# Substitutions in an antibody against a glutaredoxin domain-containing protein

The target is a glutaredoxin domain-containing protein from Bacilli, or possibly one domain of it. Its site combines helices rich in acidic side chains with neighbouring loops.

Target sequence: MTQTNQEANIILWAKDGCHYCQEIKDFFQEKELAYQVIDVTQQDNFRDILFAKYGIRYVPVVEVAPAGSQTYQGITDLGLEHVINGLRQAEIGV

Starting antibody Fv: VH: QVQLKESGPGLVAPSQSLSITCTVSGFPLAISIINWVRQPPGKGLEWLGMILFRGRTDYNSALKSRLSISKDNSKSQVFLKMNSLHTDDTARYYCARIYNGALAYWGQGTTLTVSS VL: DIQMTQSPASLSASVGETVTITCRASGNDTGLVAWYQQKQGKSPQLLVYYASKLADGVPSRFSGSGSGTQYSLKINSLQPEDFGSYYCQHLGTDVPTFGGGTKLEIK

A model of the two together, with the target as the first chain:
Amino acid sequence: MTQTNQEANIILWAKDGCHYCQEIKDFFQEKELAYQVIDVTQQDNFRDILFAKYGIRYVPVVEVAPAGSQTYQGITDLGLEHVINGLRQAEIGV
Amino acid sequence: QVQLKESGPGLVAPSQSLSITCTVSGFPLAISIINWVRQPPGKGLEWLGMILFRGRTDYNSALKSRLSISKDNSKSQVFLKMNSLHTDDTARYYCARIYNGALAYWGQGTTLTVSS
Amino acid sequence: DIQMTQSPASLSASVGETVTITCRASGNDTGLVAWYQQKQGKSPQLLVYYASKLADGVPSRFSGSGSGTQYSLKINSLQPEDFGSYYCQHLGTDVPTFGGGTKLEIK
Repeated sequence: MTQTNQEANIILWAKDGCHYCQEIKDFFQEKELAYQVIDVTQQDNFRDILFAKYGIRYVPVVEVAPAGSQTYQGITDLGLEHVINGLRQAEIGV
Repeated sequence: QVQLKESGPGLVAPSQSLSITCTVSGFPLAISIINWVRQPPGKGLEWLGMILFRGRTDYNSALKSRLSISKDNSKSQVFLKMNSLHTDDTARYYCARIYNGALAYWGQGTTLTVSS
Repeated sequence: DIQMTQSPASLSASVGETVTITCRASGNDTGLVAWYQQKQGKSPQLLVYYASKLADGVPSRFSGSGSGTQYSLKINSLQPEDFGSYYCQHLGTDVPTFGGGTKLEIK
């Protein structure tokens, strides 16, 4: 059964040369999760947005909106276990 | 209970190779980042390299031609190999796990002496 | 790579005093700064991560602060068990680097 569910949305804030960012991209691709990338490489204004939202300027940051929601949860702790936990809390099976 | 434990040869002659094993438990190695750090006697901490959860590695640029880090997730082990040892490589060698952007969990370390 | 210049290299203080150790980063990238304590003959132990968050079990007399290029570890009301060495580390998305260390001696 193919379910093209538009309810959950995943955003990855990333930059070039970021090993942690690439490991998360590989994980999303392995799990066949659709996601959008916000590239902060030479975009200090995007880092200002992260700081305004979360008080941080580092990447990766993963944001997820559960199905039926326009409210994003930010996953700002570094580590794949935090990404997995955040996705599960948004009811995304991983 | 997160644990890391290093084991190595203790004493090695110059020009030989080092192999140190970090055996881990209490966390899933397959999704973890492990670092290697050494400390010569009476000196500070020196970062050697890391292996990311999907196997990508990065190394201290001054040492990278002599270093290799690998792991075996099924055995819960991470390996440090260093070639062409010098007496300057005498140090205590640690493995440590990144958690929340810092080295939150350290092994007890194992001492390597490089001497004729 | 971000280099961390740590000062002072050594410090003597009495029990009950307040001390501050500083690190200057060579560039302003991430704010991923950690502080470690190492007692003689022991492994390093994490004190502070994300520049200012205390690791579990660390006494509240320790505090970290800073942003950009300047970071500090403060120890209020120094205790005898605080004797040892302290290291900062930048843990950016690039190669991690340690500060040179501070040896804290308790009088």

Antibody residues are marked HC (heavy chain) or LC (light chain) and numbered sequentially along each chain; unmarked residues belong to the target. All structures and outcomes here come from a predictive model, with no binding measured. Each variant is made from the current lead, initially the starting design, and compared with it.

## Variant 1: LC Gly31 to Asp, LC Thr93 to Tyr

What do an acid in CDR-L1 and an aromatic ring in CDR-L3 do?

Prediction: The variant scores above the starting design and becomes the current lead. LC Thr93 hydrogen-bonds to target Lys15 and rests against Lys15 and Cys18. The tyrosine gives up that bond but keeps both neighbours and reaches Val59, hydrogen-bonding to its backbone. LC position 31 makes no steady contact before or after. The longer reach may explain the gain, though neither substitution is tested alone.

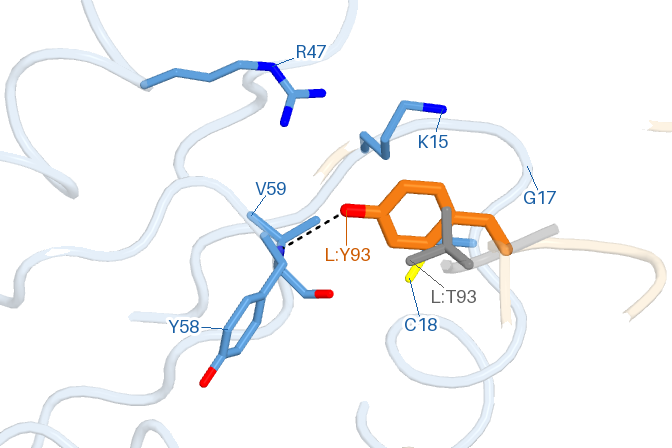
LC Thr93 (gray) to Tyr (orange), with target Lys15, Cys18 and Val59 in blue. Dashes in these pictures mark polar contacts in a single prediction; the discussion ignores those that don't recur across predictions.

## Variant 2: HC Asn100 to His, LC Tyr93 to Ser

How does histidine in CDR-H3 fare alongside serine in CDR-L3?

Prediction: This pair ranks lower. The serine only grazes target Gly17 and His19, losing the tyrosine's hold on Lys15, Cys18 and Val59. HC His100 hydrogen-bonds to Asp77, replacing the asparagine's bonds to His82 and the Leu78 backbone. Either loss could outweigh a new contact between HC Ile98 and Tyr20.

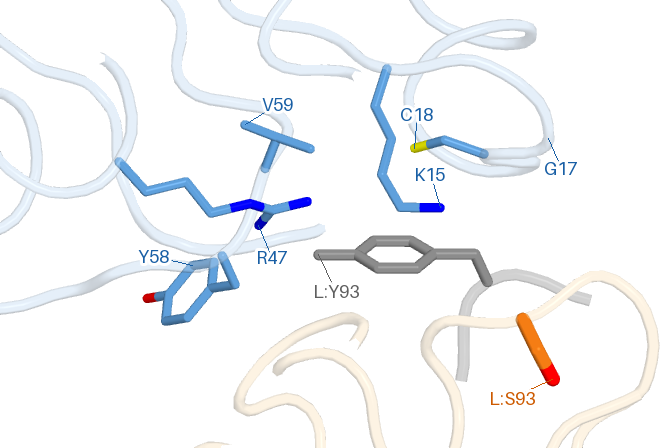
LC Tyr93 to Ser, beside target Lys15, Gly17, Cys18 and Val59.

## Variant 3: HC Phe53 to Tyr, HC Asn100 to Arg

What follows from a hydroxyl in CDR-H2 and a positive charge in CDR-H3?

Prediction: The ranking is about the same, so the current lead stays. HC Tyr53 keeps the phenylalanine's contacts with target Glu23 and Leu80, adds Phe27, and hydrogen-bonds to Glu30 and, through its backbone, Glu23. HC Arg100 forms a salt bridge with Asp77 but loses the bonds to Leu78 and His82. Gains and losses may cancel.

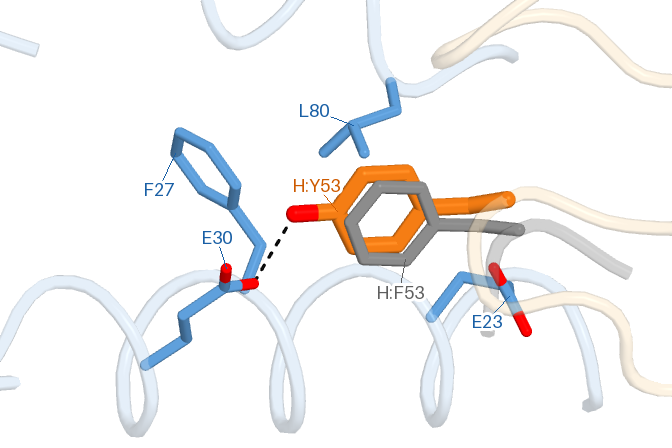
HC Phe53 to Tyr, beside target Glu23, Phe27, Glu30 and Leu80.

## Variant 4: HC Ile98 to Arg, LC Tyr50 to Ala

What if CDR-H3 takes an arginine and CDR-L2 an alanine?

Prediction: The variant is predicted to bind worse. LC Tyr50 lies against target Tyr58 and Leu78 and hydrogen-bonds to Asp77 and the Leu78 backbone, whereas alanine hardly reaches Tyr58. HC Arg98 meets Tyr20 more fully than isoleucine does. The missing ring is a plausible cause, although the added charge may contribute.

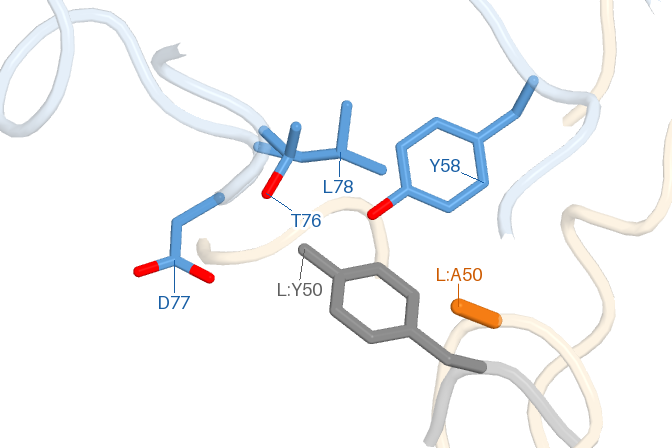
LC Tyr50 to Ala, near target Tyr58, Asp77 and Leu78.

## Variant 5: HC Leu52 to Ile, LC Tyr50 to Phe

How do these substitutions in CDR-H2 and CDR-L2 compare?

Prediction: The variant scores about level with the current lead and is not kept. LC Phe50 retains only target Tyr58, and either residue at HC position 52 just brushes His19 and Glu23. Elsewhere, HC Asn100 loses Asp77 and Leu78, and contact with Asp26 passes from HC Arg54 to HC Phe53. The hydrogen bonds of LC Tyr50 appear dispensable.

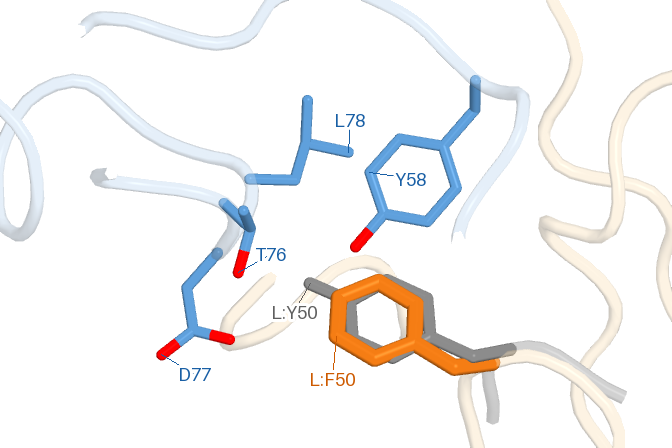
LC Tyr50 to Phe, near target Tyr58, Asp77 and Leu78.

## Variant 6: HC Phe53 to Tyr

What does this CDR-H2 tyrosine do alone?

Prediction: It ranks higher and becomes the current lead. The ring still meets target Glu23 and Leu80, now also lies against Asp26 and Phe27, and hydrogen-bonds to Glu30. HC Ile98 gains Tyr20, while HC Asn100 loses its backbone bond with Leu78. Tyrosine probably suits this spot by offering a ring to hydrophobic neighbours and a hydroxyl to an acid.

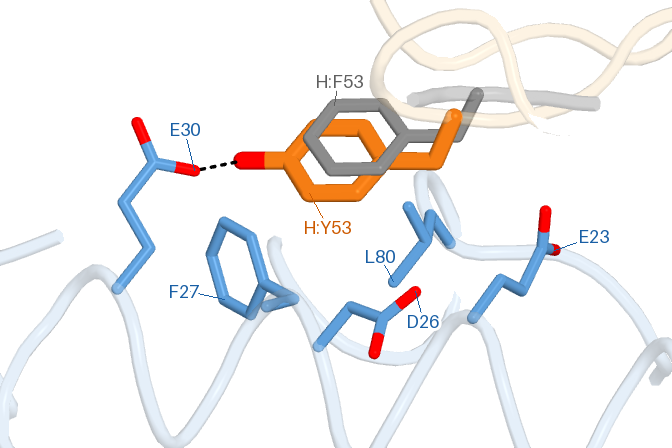
HC Phe53 to Tyr, among target Glu23, Asp26, Phe27, Glu30 and Leu80.

## Variant 7: HC Tyr53 to Met, HC Arg56 to Gln

How does CDR-H2 fare with flexible, neutral side chains here?

Prediction: The variant is less likely to bind, by the model. Methionine keeps target Leu80 and makes a backbone hydrogen bond to Glu23, but loses Asp26, Phe27 and Glu30. Glutamine exchanges the arginine's salt bridge with Asp26 for a faint touch on His19, and HC Asp58 loses its hydrogen bond to His19. A looser fit along the acidic helix is the likely cost.

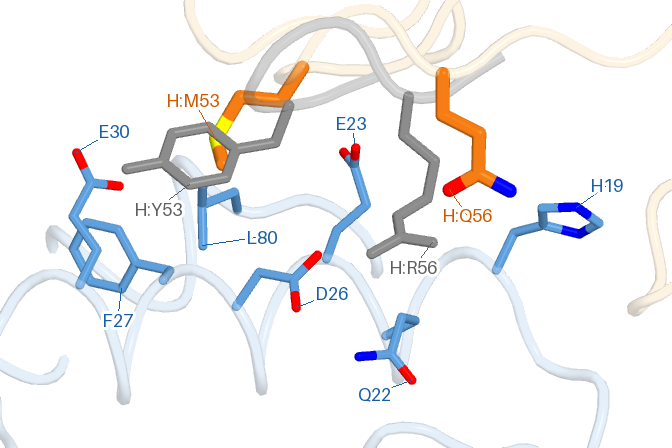
HC Tyr53 to Met and HC Arg56 to Gln, with target His19, Glu23, Asp26, Phe27, Glu30 and Leu80.

## Variant 8: HC Tyr99 to Ser, HC Asn100 to Tyr

What happens when the tyrosine moves one place along CDR-H3?

Prediction: The result scores below the current lead. HC Tyr99 covers target Glu81 and His82, while serine only hydrogen-bonds to Glu81. HC Tyr100 touches Asp77 and His82 and gains a backbone bond with Leu78, but lacks the asparagine's hydrogen bond to His82. The new ring apparently cannot replace what is lost.

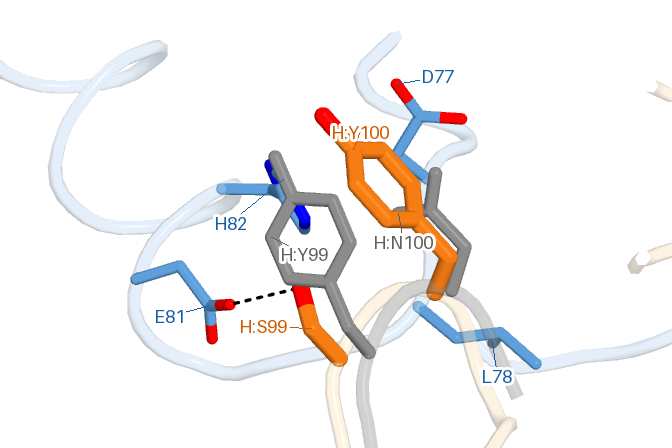
HC Tyr99 to Ser and HC Asn100 to Tyr, with target Asp77, Leu78, Glu81 and His82.

## Variant 9: HC Tyr53 to Lys, HC Asp58 to Ser

What is the effect of a more positive CDR-H2?

Prediction: The variant is predicted to bind far worse. Lysine stays against target Glu23 and Leu80 but loses Asp26, Phe27 and Glu30, and forms no salt bridge. HC Ser58 keeps the aspartate's contact and hydrogen bond with His19. This points to the lost tyrosine, though removing the aspartate's charge could also matter.

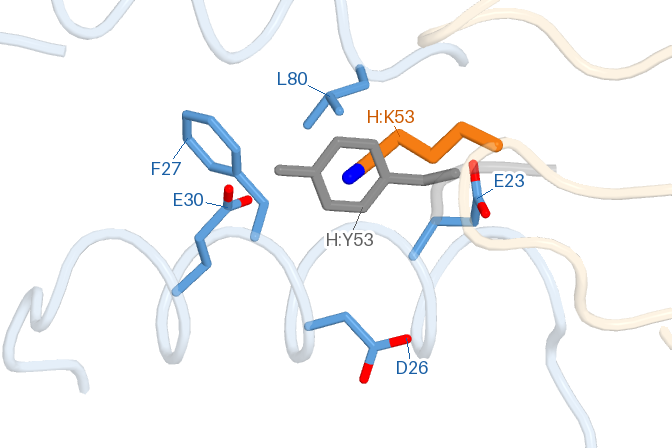
HC Tyr53 to Lys, among target Glu23, Asp26, Phe27, Glu30 and Leu80.

## Variant 10: HC Leu52 to His, LC Tyr50 to His

How do histidines in CDR-H2 and CDR-L2 perform together?

Prediction: They rank far lower. HC position 52 shifts from touching target His19 to hydrogen-bonding with Glu23, and HC Asp58 also loses His19. LC His50 touches and hydrogen-bonds to Tyr58 but lets go of Asp77 and Leu78. Disruption on either side could be responsible; this variant cannot separate them.

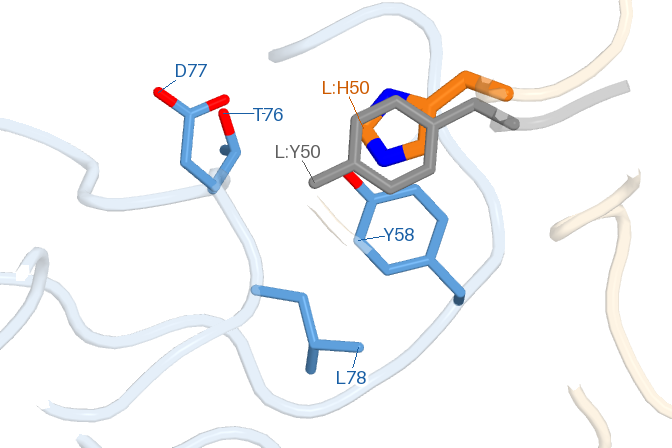
LC Tyr50 to His, near target Tyr58, Asp77 and Leu78.

## Variant 11: HC Arg54 to Tyr, HC Arg56 to Gln

What if neutral polar residues replace the CDR-H2 arginines?

Prediction: The variant scores far below the current lead. The salt bridges from HC Arg54 to target Glu30 and from HC Arg56 to Asp26 disappear. The tyrosine touches both acids and hydrogen-bonds to Glu30, while the glutamine merely skims Glu23. Neutral contacts seem a poor replacement for opposite charges here.

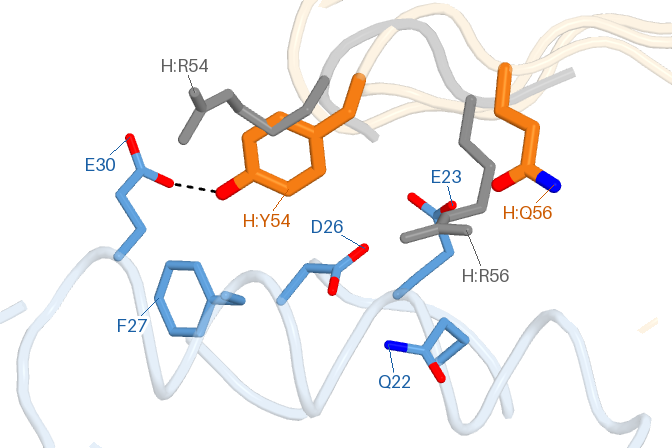
HC Arg54 to Tyr and HC Arg56 to Gln, with target Glu23, Asp26 and Glu30.

## Variant 12: HC Gly101 to Ile, LC Leu32 to Phe

What do larger hydrophobic residues in CDR-H3 and CDR-L1 bring?

Prediction: By the model, this variant is less likely to bind. Isoleucine settles against target Tyr20 and Leu78, which glycine scarcely reaches, and phenylalanine keeps the leucine's contacts with Tyr58 and Leu78. However, HC Asp58, HC Ile98 and HC Asn100 lose close packing with His19, Tyr20 and Asp77, respectively. The added bulk may displace them.

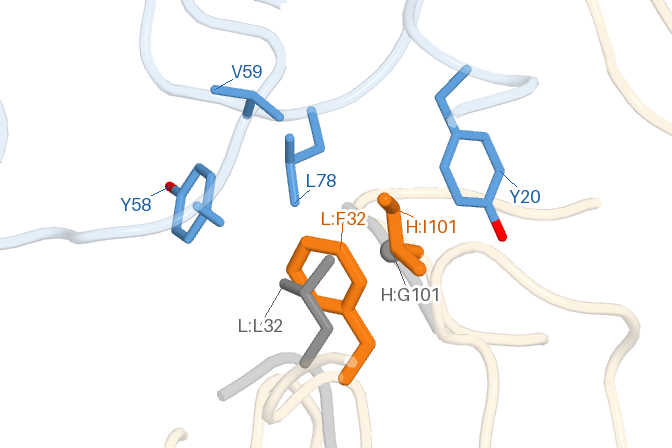
HC Gly101 to Ile and LC Leu32 to Phe, with target Tyr20, Tyr58 and Leu78.

## Variant 13: HC Asn100 to Arg, HC Ala102 to Gly

How does arginine in CDR-H3 fare with a glycine nearby?

Prediction: The pair is predicted to bind better and becomes the current lead. HC Arg100 adds a salt bridge to the existing contact with target Asp77 and, through its backbone, keeps a hydrogen bond to His82. LC Asp29 regains a salt bridge with Arg47. HC position 102 has no steady contact either way, yet it is the only difference from variant 3, which brings no gain. Glycine may let the loop accommodate the arginine.

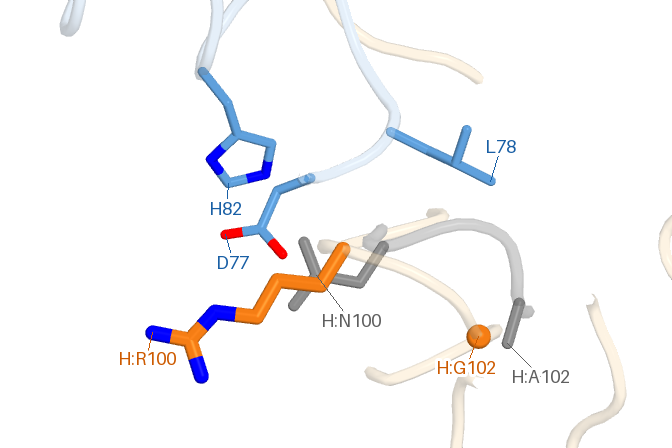
HC Asn100 to Arg and HC Ala102 to Gly, with target Asp77, Leu78 and His82.

## Variant 14: LC Leu91 to Ile

What does different side-chain branching do in CDR-L3?

Prediction: The ranking is essentially unchanged, and the current lead stays. Leucine lightly touches target Tyr20, whereas isoleucine hydrogen-bonds to it through the backbone. That bond brings no evident advantage.

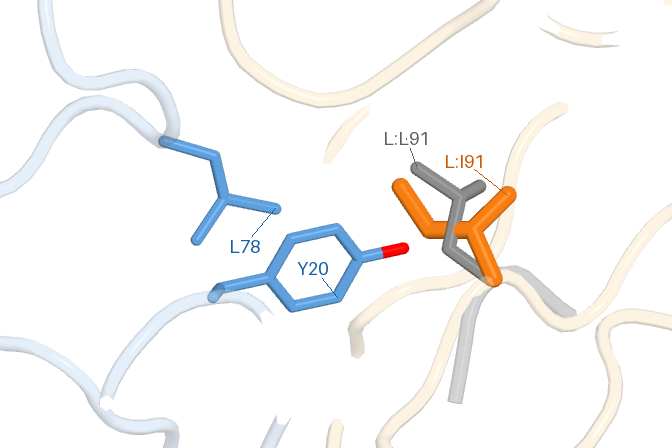
LC Leu91 to Ile, beside target Tyr20 and Leu78.

## Variant 15: LC Tyr50 to His

What does this CDR-L2 histidine do alone?

Prediction: It scores about the same and is not carried forward. Histidine lies against target Tyr58 and Asp77 and hydrogen-bonds to Tyr58, replacing the tyrosine's bonds to Asp77 and Leu78. LC Asp29 loses its bridge with Arg47. This tolerance suggests that HC Leu52 to His, or the combination, drives the drop in variant 10, although the backgrounds differ.

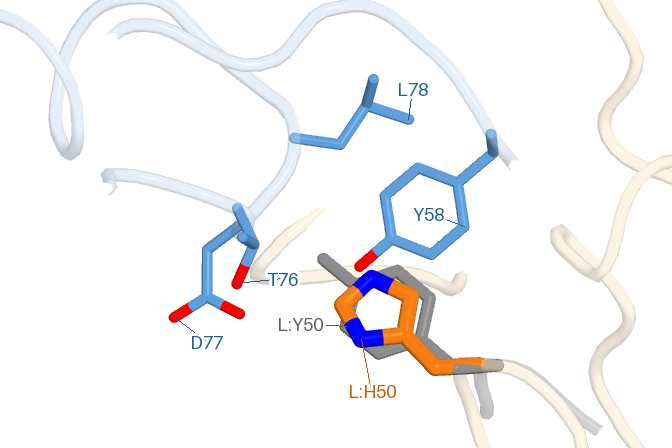
LC Tyr50 to His, beside target Tyr58, Asp77 and Leu78.

## The final design

Variant 13 is the best overall, ranking far above the start with a confidently predicted interface. It carries LC Gly31 to Asp, LC Thr93 to Tyr, HC Phe53 to Tyr, HC Asn100 to Arg and HC Ala102 to Gly.

Final sequence: VH: QVQLKESGPGLVAPSQSLSITCTVSGFPLAISIINWVRQPPGKGLEWLGMILYRGRTDYNSALKSRLSISKDNSKSQVFLKMNSLHTDDTARYYCARIYRGGLAYWGQGTTLTVSS VL: DIQMTQSPASLSASVGETVTITCRASGNDTDLVAWYQQKQGKSPQLLVYYASKLADGVPSRFSGSGSGTQYSLKINSLQPEDFGSYYCQHLGYDVPTFGGGTKLEIK

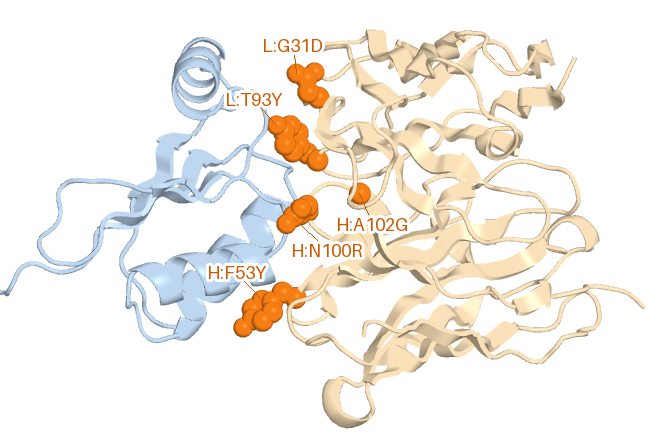
The final complex, with the target pale blue, the antibody pale orange and side chains that differ from the start as orange spheres.

## What this target wants from a binder

Along the helix bearing target Glu23, Asp26 and Glu30, the predictions favor an aromatic hydrogen-bond donor beside positive charges. HC Tyr53, the only gain shown by a lone substitution, spans Phe27, Leu80 and Glu30, while HC Arg54 and HC Arg56 pair with the acids. HC Leu52 and HC Asp58 hold nearby His19.

Around target Asp77 to His82, they favor a ring at HC position 99 and HC Arg100 together with flexible HC Gly102. HC Ile31 and HC Arg97 also contact this region but are never varied.

On the light chain, they favor the long reach of LC Tyr93 toward target Lys15, Cys18 and Val59. LC position 50 appears to accept tyrosine, phenylalanine or histidine against Tyr58.

The predictions disfavor neutralizing the CDR-H2 arginines, methionine or lysine at HC position 53, and histidine at HC position 52. They also disfavor small residues in place of LC Tyr50, LC Tyr93 or HC Tyr99, and added bulk at HC position 101 with LC position 32. These cautions come from paired substitutions, so the share of each remains uncertain.